The target was a YlxR domain-containing protein from Bacillota.

Target sequence: MRKIPQRTCIVCGEKIDKKNLIRVVKNKEGEVFYDPTGKANGRGAYLCGSDECTEAILKKNALNRAFKMEIDEAVKLKIMDDVKNAKK

Starting nanobody, numbered sequentially along the chain: EVQLVESGGGLVKPGGSLRLSCAASGFTVDDYWLAWFRQAPGKEREFVSKIMLNDRTKYADSVKGRFTISRDNAKNSLYLQMNSLRAEDTAVYYCARVDLYGGEEEFIWGQGTLVTVSS

Structure prediction before any mutation:
Amino acid sequence: MRKIPQRTCIVCGEKIDKKNLIRVVKNKEGEVFYDPTGKANGRGAYLCGSDECTEAILKKNALNRAFKMEIDEAVKLKIMDDVKNAKK
Amino acid sequence: EVQLVESGGGLVKPGGSLRLSCAASGFTVDDYWLAWFRQAPGKEREFVSKIMLNDRTKYADSVKGRFTISRDNAKNSLYLQMNSLRAEDTAVYYCARVDLYGGEEEFIWGQGTLVTVSS
Repeated sequence: MRKIPQRTCIVCGEKIDKKNLIRVVKNKEGEVFYDPTGKANGRGAYLCGSDECTEAILKKNALNRAFKMEIDEAVKLKIMDDVKNAKK
Repeated sequence: EVQLVESGGGLVKPGGSLRLSCAASGFTVDDYWLAWFRQAPGKEREFVSKIMLNDRTKYADSVKGRFTISRDNAKNSLYLQMNSLRAEDTAVYYCARVDLYGGEEEFIWGQGTLVTVSS
């Protein structure tokens, strides 16, 4: 039995060990941002890191659904850029 | 108002086929995860199939290869094509919208449609 927590990618449904996932957080002030530490306070939404799933942040409004709110396009683009840079 | 309405259930002989439909209102099917569950008499509701935002699909082992989930954005509908039906597939089939919020699945359920597989 696996003891490491897993999370589900909000786009494709792939289950990912917490250590290997991409976390986007919504804090209590309503700010939405990429969390490279995994420890920022707030509600998390998780992605597997594939290009297809990262593109869904904009193309499918995946974070809007995950956080049940409207999110500015500029914020989405910033998050996509941060995620892509972190994979380098 | 969010609603899901299933149709297409009925009586079919073993080996037969049925196509279930689920008409959605109050939201766009392309924007959400969608699923089929079923509940046999005297049993708990069980997962059958789901379709994610990128059209990736998953199936319960018991139906893999026989059932196909799909959606039609123009008709705002979800479908379940059921082939090679067996008596064990007899159940009420439920369409669901799946919201993934904070890592937890939340469901909005339809009313269900009865499928009976019998000689």

All structures and effects described here were predicted by computation and assessed at the binding interface, not measured.

## Variant 1: L100D and E106Y

Two CDR3 substitutions came together. Binder L100 had rested against target T8 and I10, and binder E106 had formed a salt bridge with target K68. The variant was predicted to be strongly affinity-lowering, and the starting design remained the parent sequence. No reliable binding pose emerged. A hydrophobic contact and a charge pair were disturbed at once, so their costs could not be separated.

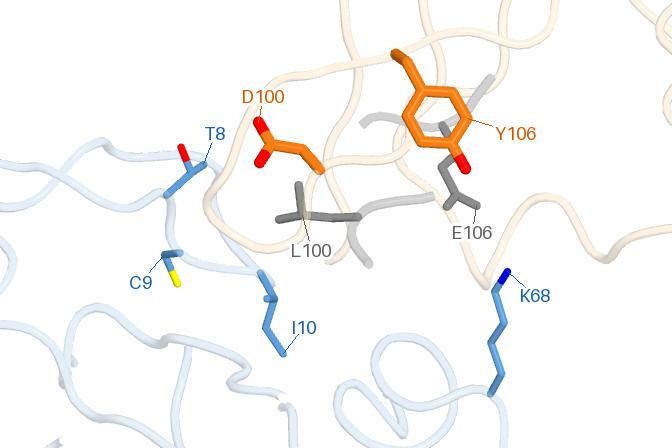
L100D and E106Y beside target T8, I10 and K68, with old side chains gray, new ones orange and target residues blue. Dashes in these pictures mark polar contacts in a single prediction; the discussion ignores those that don't recur across predictions.

## Variant 2: D31W and E106D

Both replaced binder residues had made salt bridges, D31 in CDR1 with target R65 and E106 with target K68. The computed effect was unfavorable for binding, and the pair was dropped. The binder could not be placed with confidence. The bulky tryptophan, the shorter reach of aspartate or both may have been responsible.

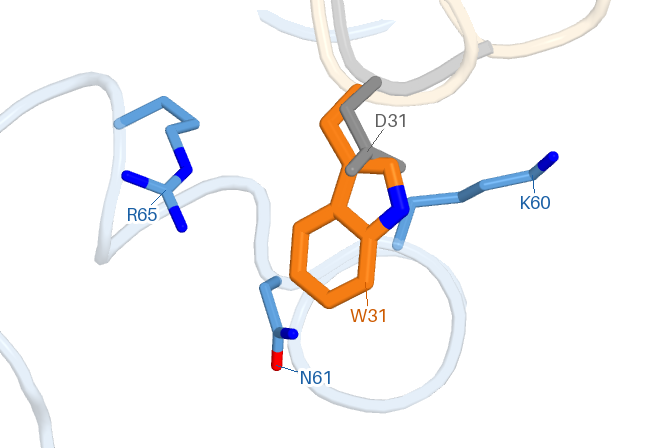
D31W with target K60, N61 and R65.

## Variant 3: M52L

In CDR2, binder M52 had lain against target C12. M52L left the nanobody a weaker binder in the prediction, with no dependable pose, and was not kept. Leucine is also hydrophobic, so the problem may have been shape: its branched side chain is shorter and less adaptable than methionine.

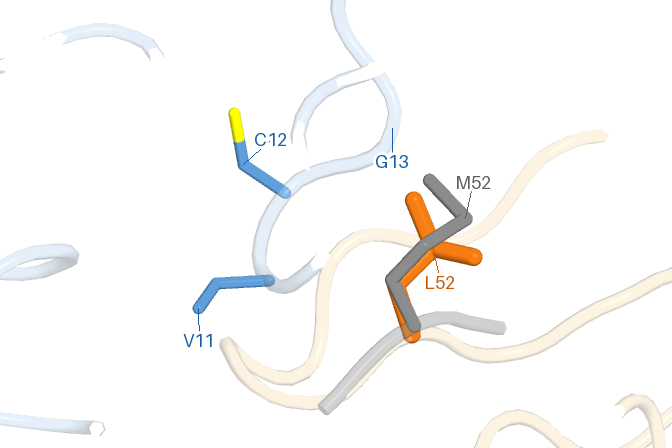
M52L near target V11, C12 and G13.

## Variant 4: D31F

This substitution replaced the CDR1 aspartate that had packed and paired with target R65. The D31F variant probably bound more strongly, as modelled, and became the parent sequence. Binder F31 leaned on target K60 and made a backbone hydrogen bond with target R65. Lysine has a long hydrocarbon stem beneath its charge, and packing a ring there may have outweighed the lost salt bridge.

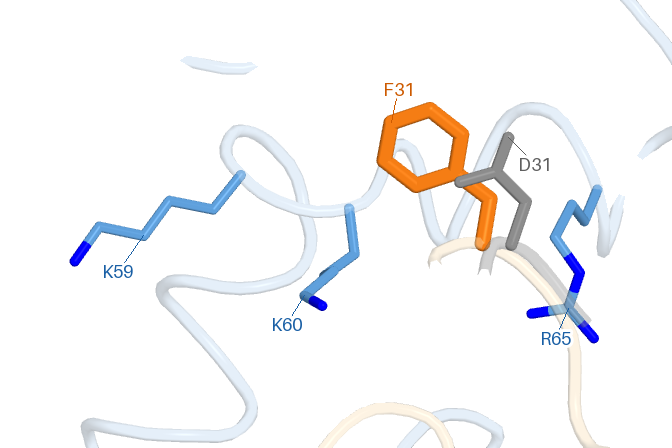
D31F alongside target K59, K60 and R65.

## Variant 5: R56L

Binder R56 in CDR2 had formed a salt bridge with target E14. In the prediction, the R56L change seemed to hurt, and it was set aside. Leucine only grazed target C12 and E14. Binder K58 took over the pairing with E14 but gave up its hydrogen bond to the backbone of target G13, an exchange that apparently did not make up for the arginine.

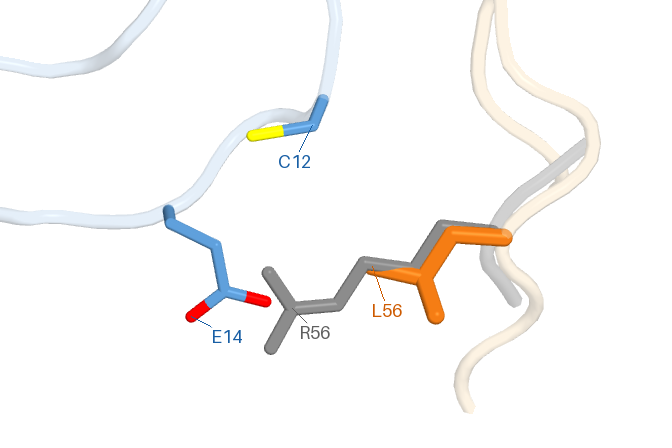
R56L with target C12 and E14.

## Variant 6: Y101N and G102Y

In CDR3, Y101 had packed against target R43, A66, F67 and K68, while binder G102 had only brushed R43. With both substitutions applied, binding was expected to go down, so the parent sequence stood.

Binder Y102 packed and hydrogen-bonded with target R43, but binder N101 held no lasting contact. A hydrogen bond to target R65 passed from binder F31 to Y32, and binder L100 lost touch with target T8. A tyrosine one position along probably could not replace the broad contact at 101, although neither substitution was tested alone.

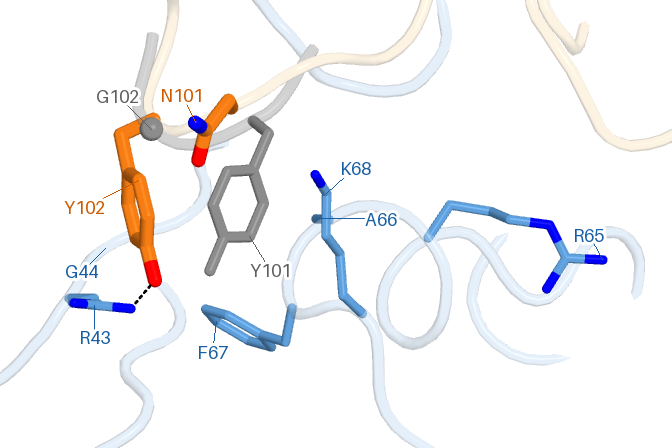
Y101N and G102Y among target R43, A66, F67 and K68.

## Variant 7: L100D

Here the binder leucine that had covered target T8 and I10 was replaced on its own. L100D was classed as strongly affinity-lowering in the prediction and was discarded. Aspartate made only glancing contact with target T8, I10, R65 and A66, and binder Y101 came away from target F67. A short, charged side chain is costly to shield from water and likely suited this largely nonpolar patch poorly.

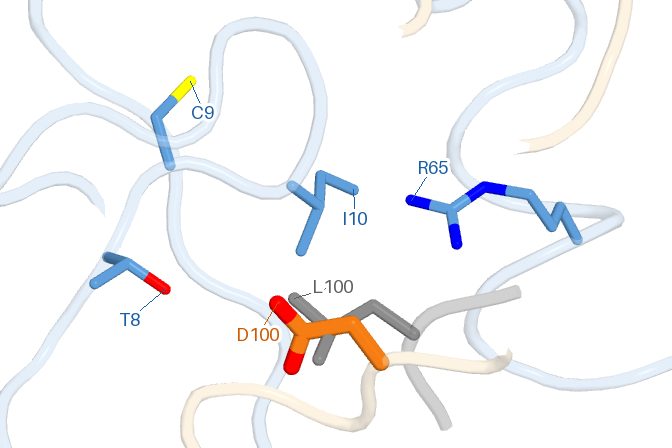
L100D near target T8, I10 and R65.

## Variant 8: M52F

The CDR2 methionine that had touched target C12 became phenylalanine. The predicted effect was favorable for binding, and M52F joined D31F in the parent sequence. The ring reached both C12 and G13 of the target. Binder R56 gained a hydrogen bond to the C12 backbone, while binder K58 lost its bond to the G13 backbone. Given the result with leucine, a flat ring lying over the glycine probably mattered more than hydrophobicity alone.

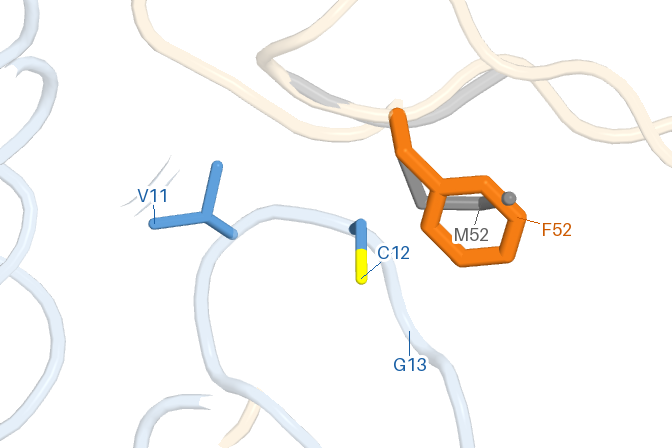
M52F beside target V11, C12 and G13.

## Variant 9: F31G

This substitution removed the CDR1 ring that had rested on target K60. F31G left a weaker predicted binder, so phenylalanine stayed. Glycine scarcely reached target R65, and neighboring binder D30 also stopped packing against K60. The missing side chain and a more flexible loop could both have contributed.

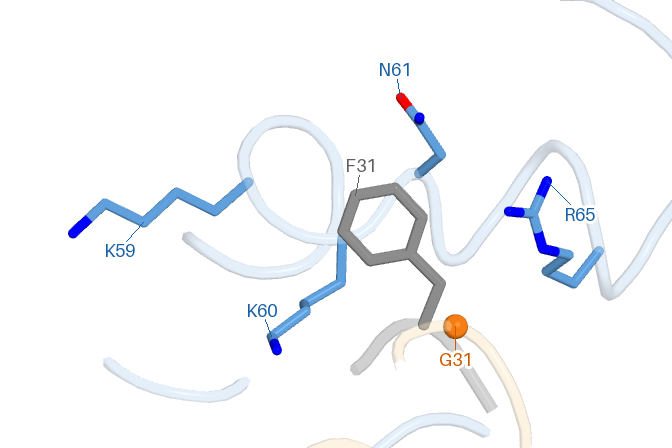
F31G with target K59, K60, N61 and R65.

## Variant 10: L53W and N54Y

In CDR2, L53 had shared a backbone-to-backbone hydrogen bond with target V11 and packed against target V11 and A62. Binder N54 had touched target C12 and E52. By the prediction, the double variant probably bound far less strongly, and it was not carried forward. No credible pose was found. Two large rings may have crowded a site where the backbones ran close together, though either one might have been enough.

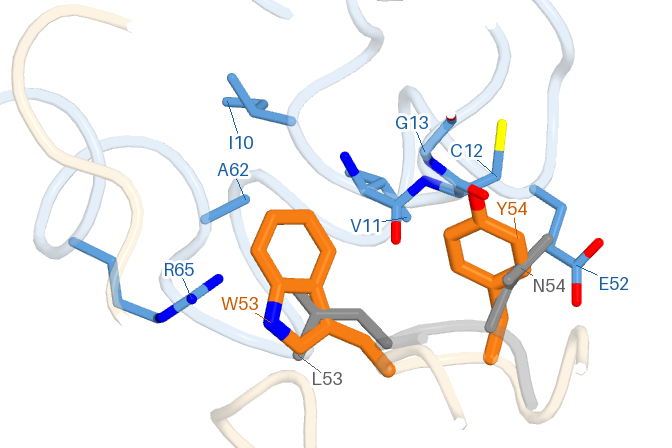
L53W and N54Y laid onto the parent's pose, near target V11, C12, E52 and A62.

## Variant 11: R56M

In the current parent sequence, R56 had packed and formed a salt bridge with target E14 while hydrogen-bonding to the backbone of target C12. The R56M change seemed to hurt predicted binding, and arginine was retained. Methionine found no consistent contact. It offers much of arginine's length without the charge or hydrogen-bond donors, which suggested that reach alone was insufficient.

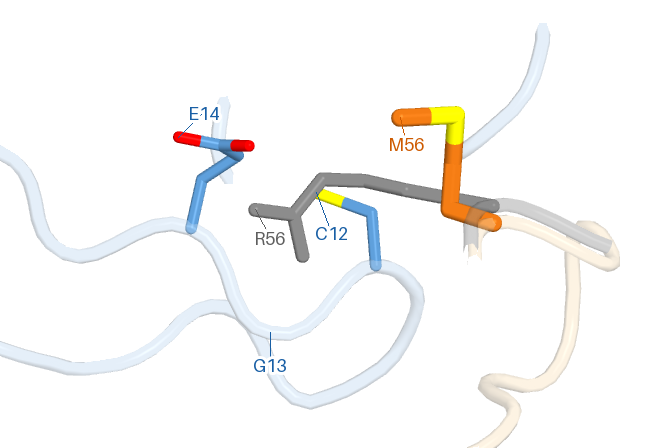
R56M near target C12, G13 and E14.

## Variant 12: G102M

Binder G102 in CDR3 had made only faint contact with target R43. With G102M applied, binding was computed to stay about flat, and the parent sequence was unchanged. Methionine settled against R43, but binder Y101 lost its packing there, and binder F31 picked up target N61. The substitution may simply have traded one contact with R43 for another.

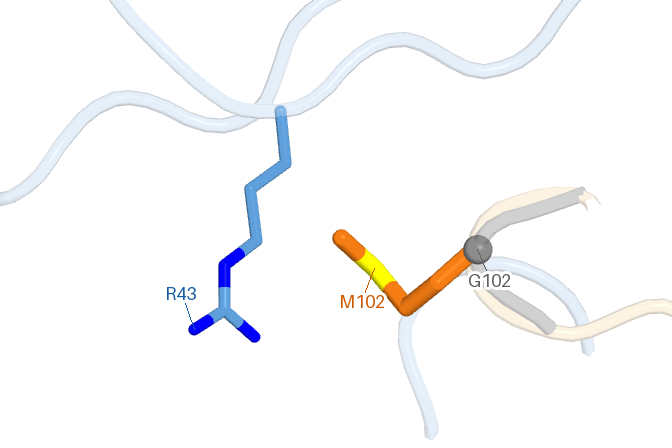
G102M beside target R43.

## Variant 13: Y32L

In CDR1, Y32 had lain against target R65. Y32L was predicted to be sharply affinity-lowering and was rejected. Leucine touched target I10, R65 and A66, and its surroundings rearranged. Binder D30 left target K60 for a salt bridge and a backbone hydrogen bond with R65, while contact with K60 passed from binder F31 to L53. These exchanges did not readily explain so large a loss, though the tyrosine may have helped position CDR1.

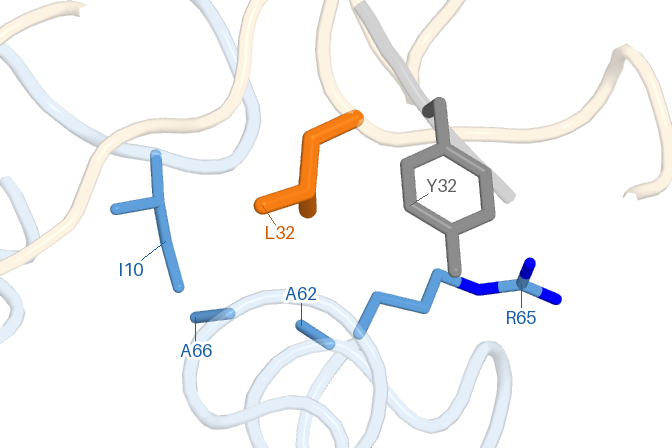
Y32L with target I10, A62, R65 and A66, the old binder laid onto the new pose.

## Variant 14: L53P

Binder L53 had contacted target V11 and A62, with a main-chain hydrogen bond to V11. The modelled effect of L53P was highly unfavorable for binding, and leucine stayed. The variant had no trustworthy pose. Proline lacks a backbone amide hydrogen and restricts loop shape, so it plausibly disrupted the pairing with V11.

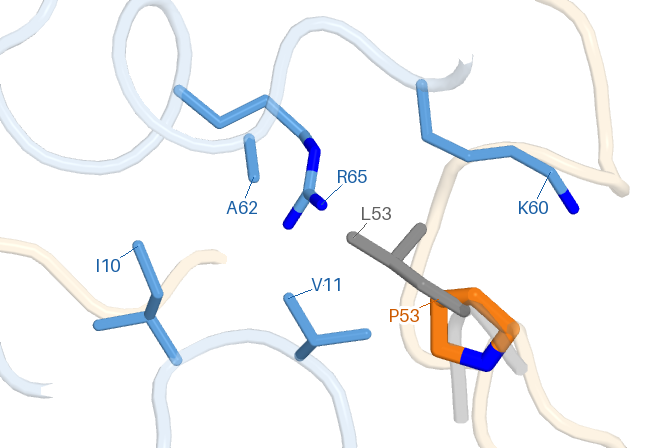
L53P near target I10, V11 and A62.

## Variant 15: F31I and D99N

Binder F31 in CDR1 had rested on target K60, and D99 in CDR3 had only skimmed target R65. Together, F31I and D99N left a stronger predicted binder, and both entered the parent sequence.

Both new residues packed against R65. Binder I31 made a backbone hydrogen bond with it, and binder N99 bonded to its main chain. Meanwhile, binder D30 lost its packing and salt bridge with target K60, and binder L53 moved off target A62. Unlike aspartate, asparagine can donate a side-chain hydrogen bond, and the closer fit around R65 may have outweighed these losses. Neither substitution could be credited alone.

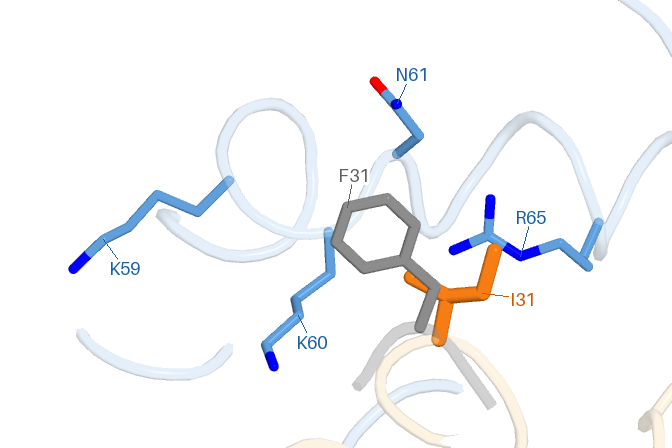
F31I alongside target K60, N61 and R65.

## Variant 16: R56Y

Tyrosine replaced the CDR2 arginine that had engaged target E14 and the backbone of target C12. The R56Y variant probably bound less strongly, according to the prediction, and was not adopted. The ring packed against C12 but reproduced neither the salt bridge nor the hydrogen bond. As with leucine and methionine, the likely cost was losing the positive charge at this position.

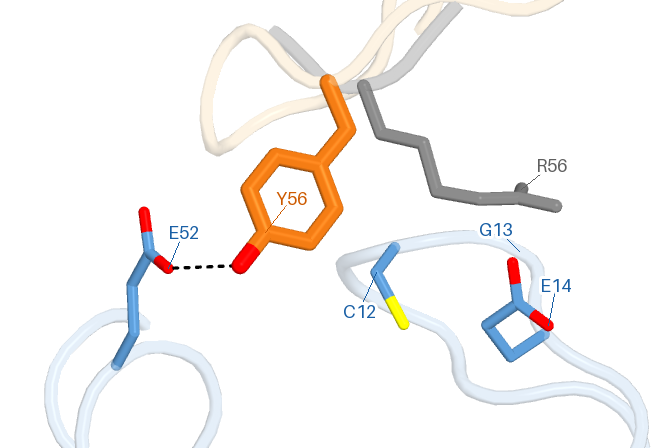
R56Y with target C12, G13, E14 and E52.

## Variant 17: L100A

This substitution trimmed the CDR3 leucine that had sat against target T8 and I10. The L100A change seemed to hurt computed binding severely, and the parent sequence was kept. No convincing pose remained. Since alanine adds no charge, this result and L100D together suggested that the site needed leucine's nonpolar bulk.

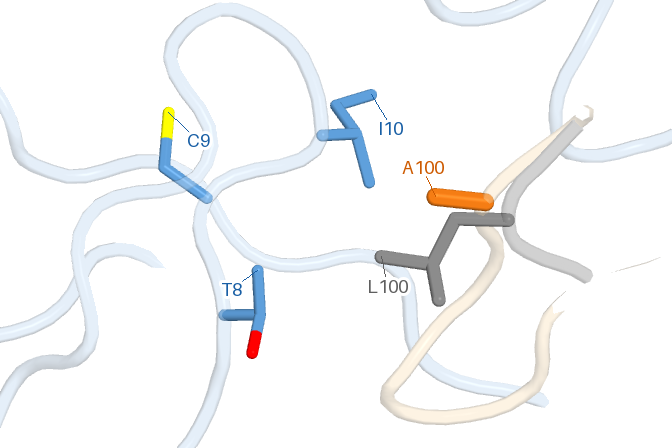
L100A beside target T8, C9 and I10.

## The resulting design

Variant 15 was the best overall. It carried D31I, M52F and D99N relative to the start, was predicted to bind far better than the starting nanobody, and had a confidently modelled interface.

Final sequence: EVQLVESGGGLVKPGGSLRLSCAASGFTVDIYWLAWFRQAPGKEREFVSKIFLNDRTKYADSVKGRFTISRDNAKNSLYLQMNSLRAEDTAVYYCARVNLYGGEEEFIWGQGTLVTVSS

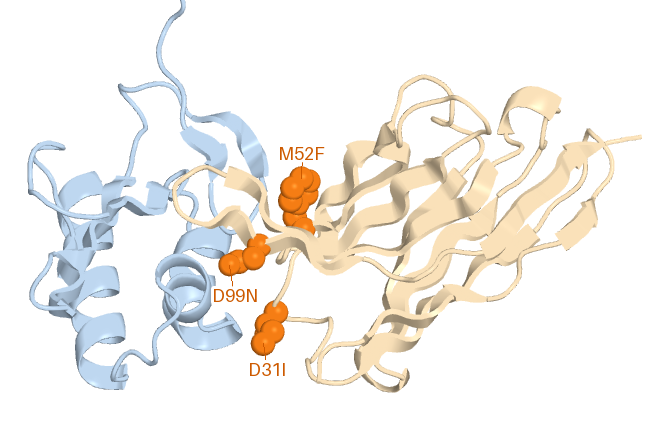
The whole final complex, with the target pale blue, the binder pale orange and side chains that differ from the start as orange spheres.

## What the target wants

The predictions favored a binder that covered the target stretch from T8 to E14. That meant a bulky nonpolar residue at binder 100, here leucine against target T8 and I10, and phenylalanine at binder 52 over target C12 and G13. It also meant a backbone at binder 53 able to pair with target V11, and arginine at binder 56 facing target E14. Binder W33 packed along the same stretch and hydrogen-bonded to its backbone, but was never varied.

Around target R65, in a helix, the predictions favored tyrosine at binder 32, with isoleucine at 31 and asparagine at 99 as a pair. Binder Y101 spanned target R43, A66, F67 and K68, and binder E106 paired with K68. Both looked worth keeping, although each was changed only alongside another substitution.

On the binder, the predictions argued against alanine or aspartate at 100, proline at 53, large rings at 53 and 54 together, leucine at 32 or 52, glycine at 31, and the uncharged replacements tried at 56. New contacts alone were a poor guide, because several variants gained them while giving up others and were predicted to bind no better.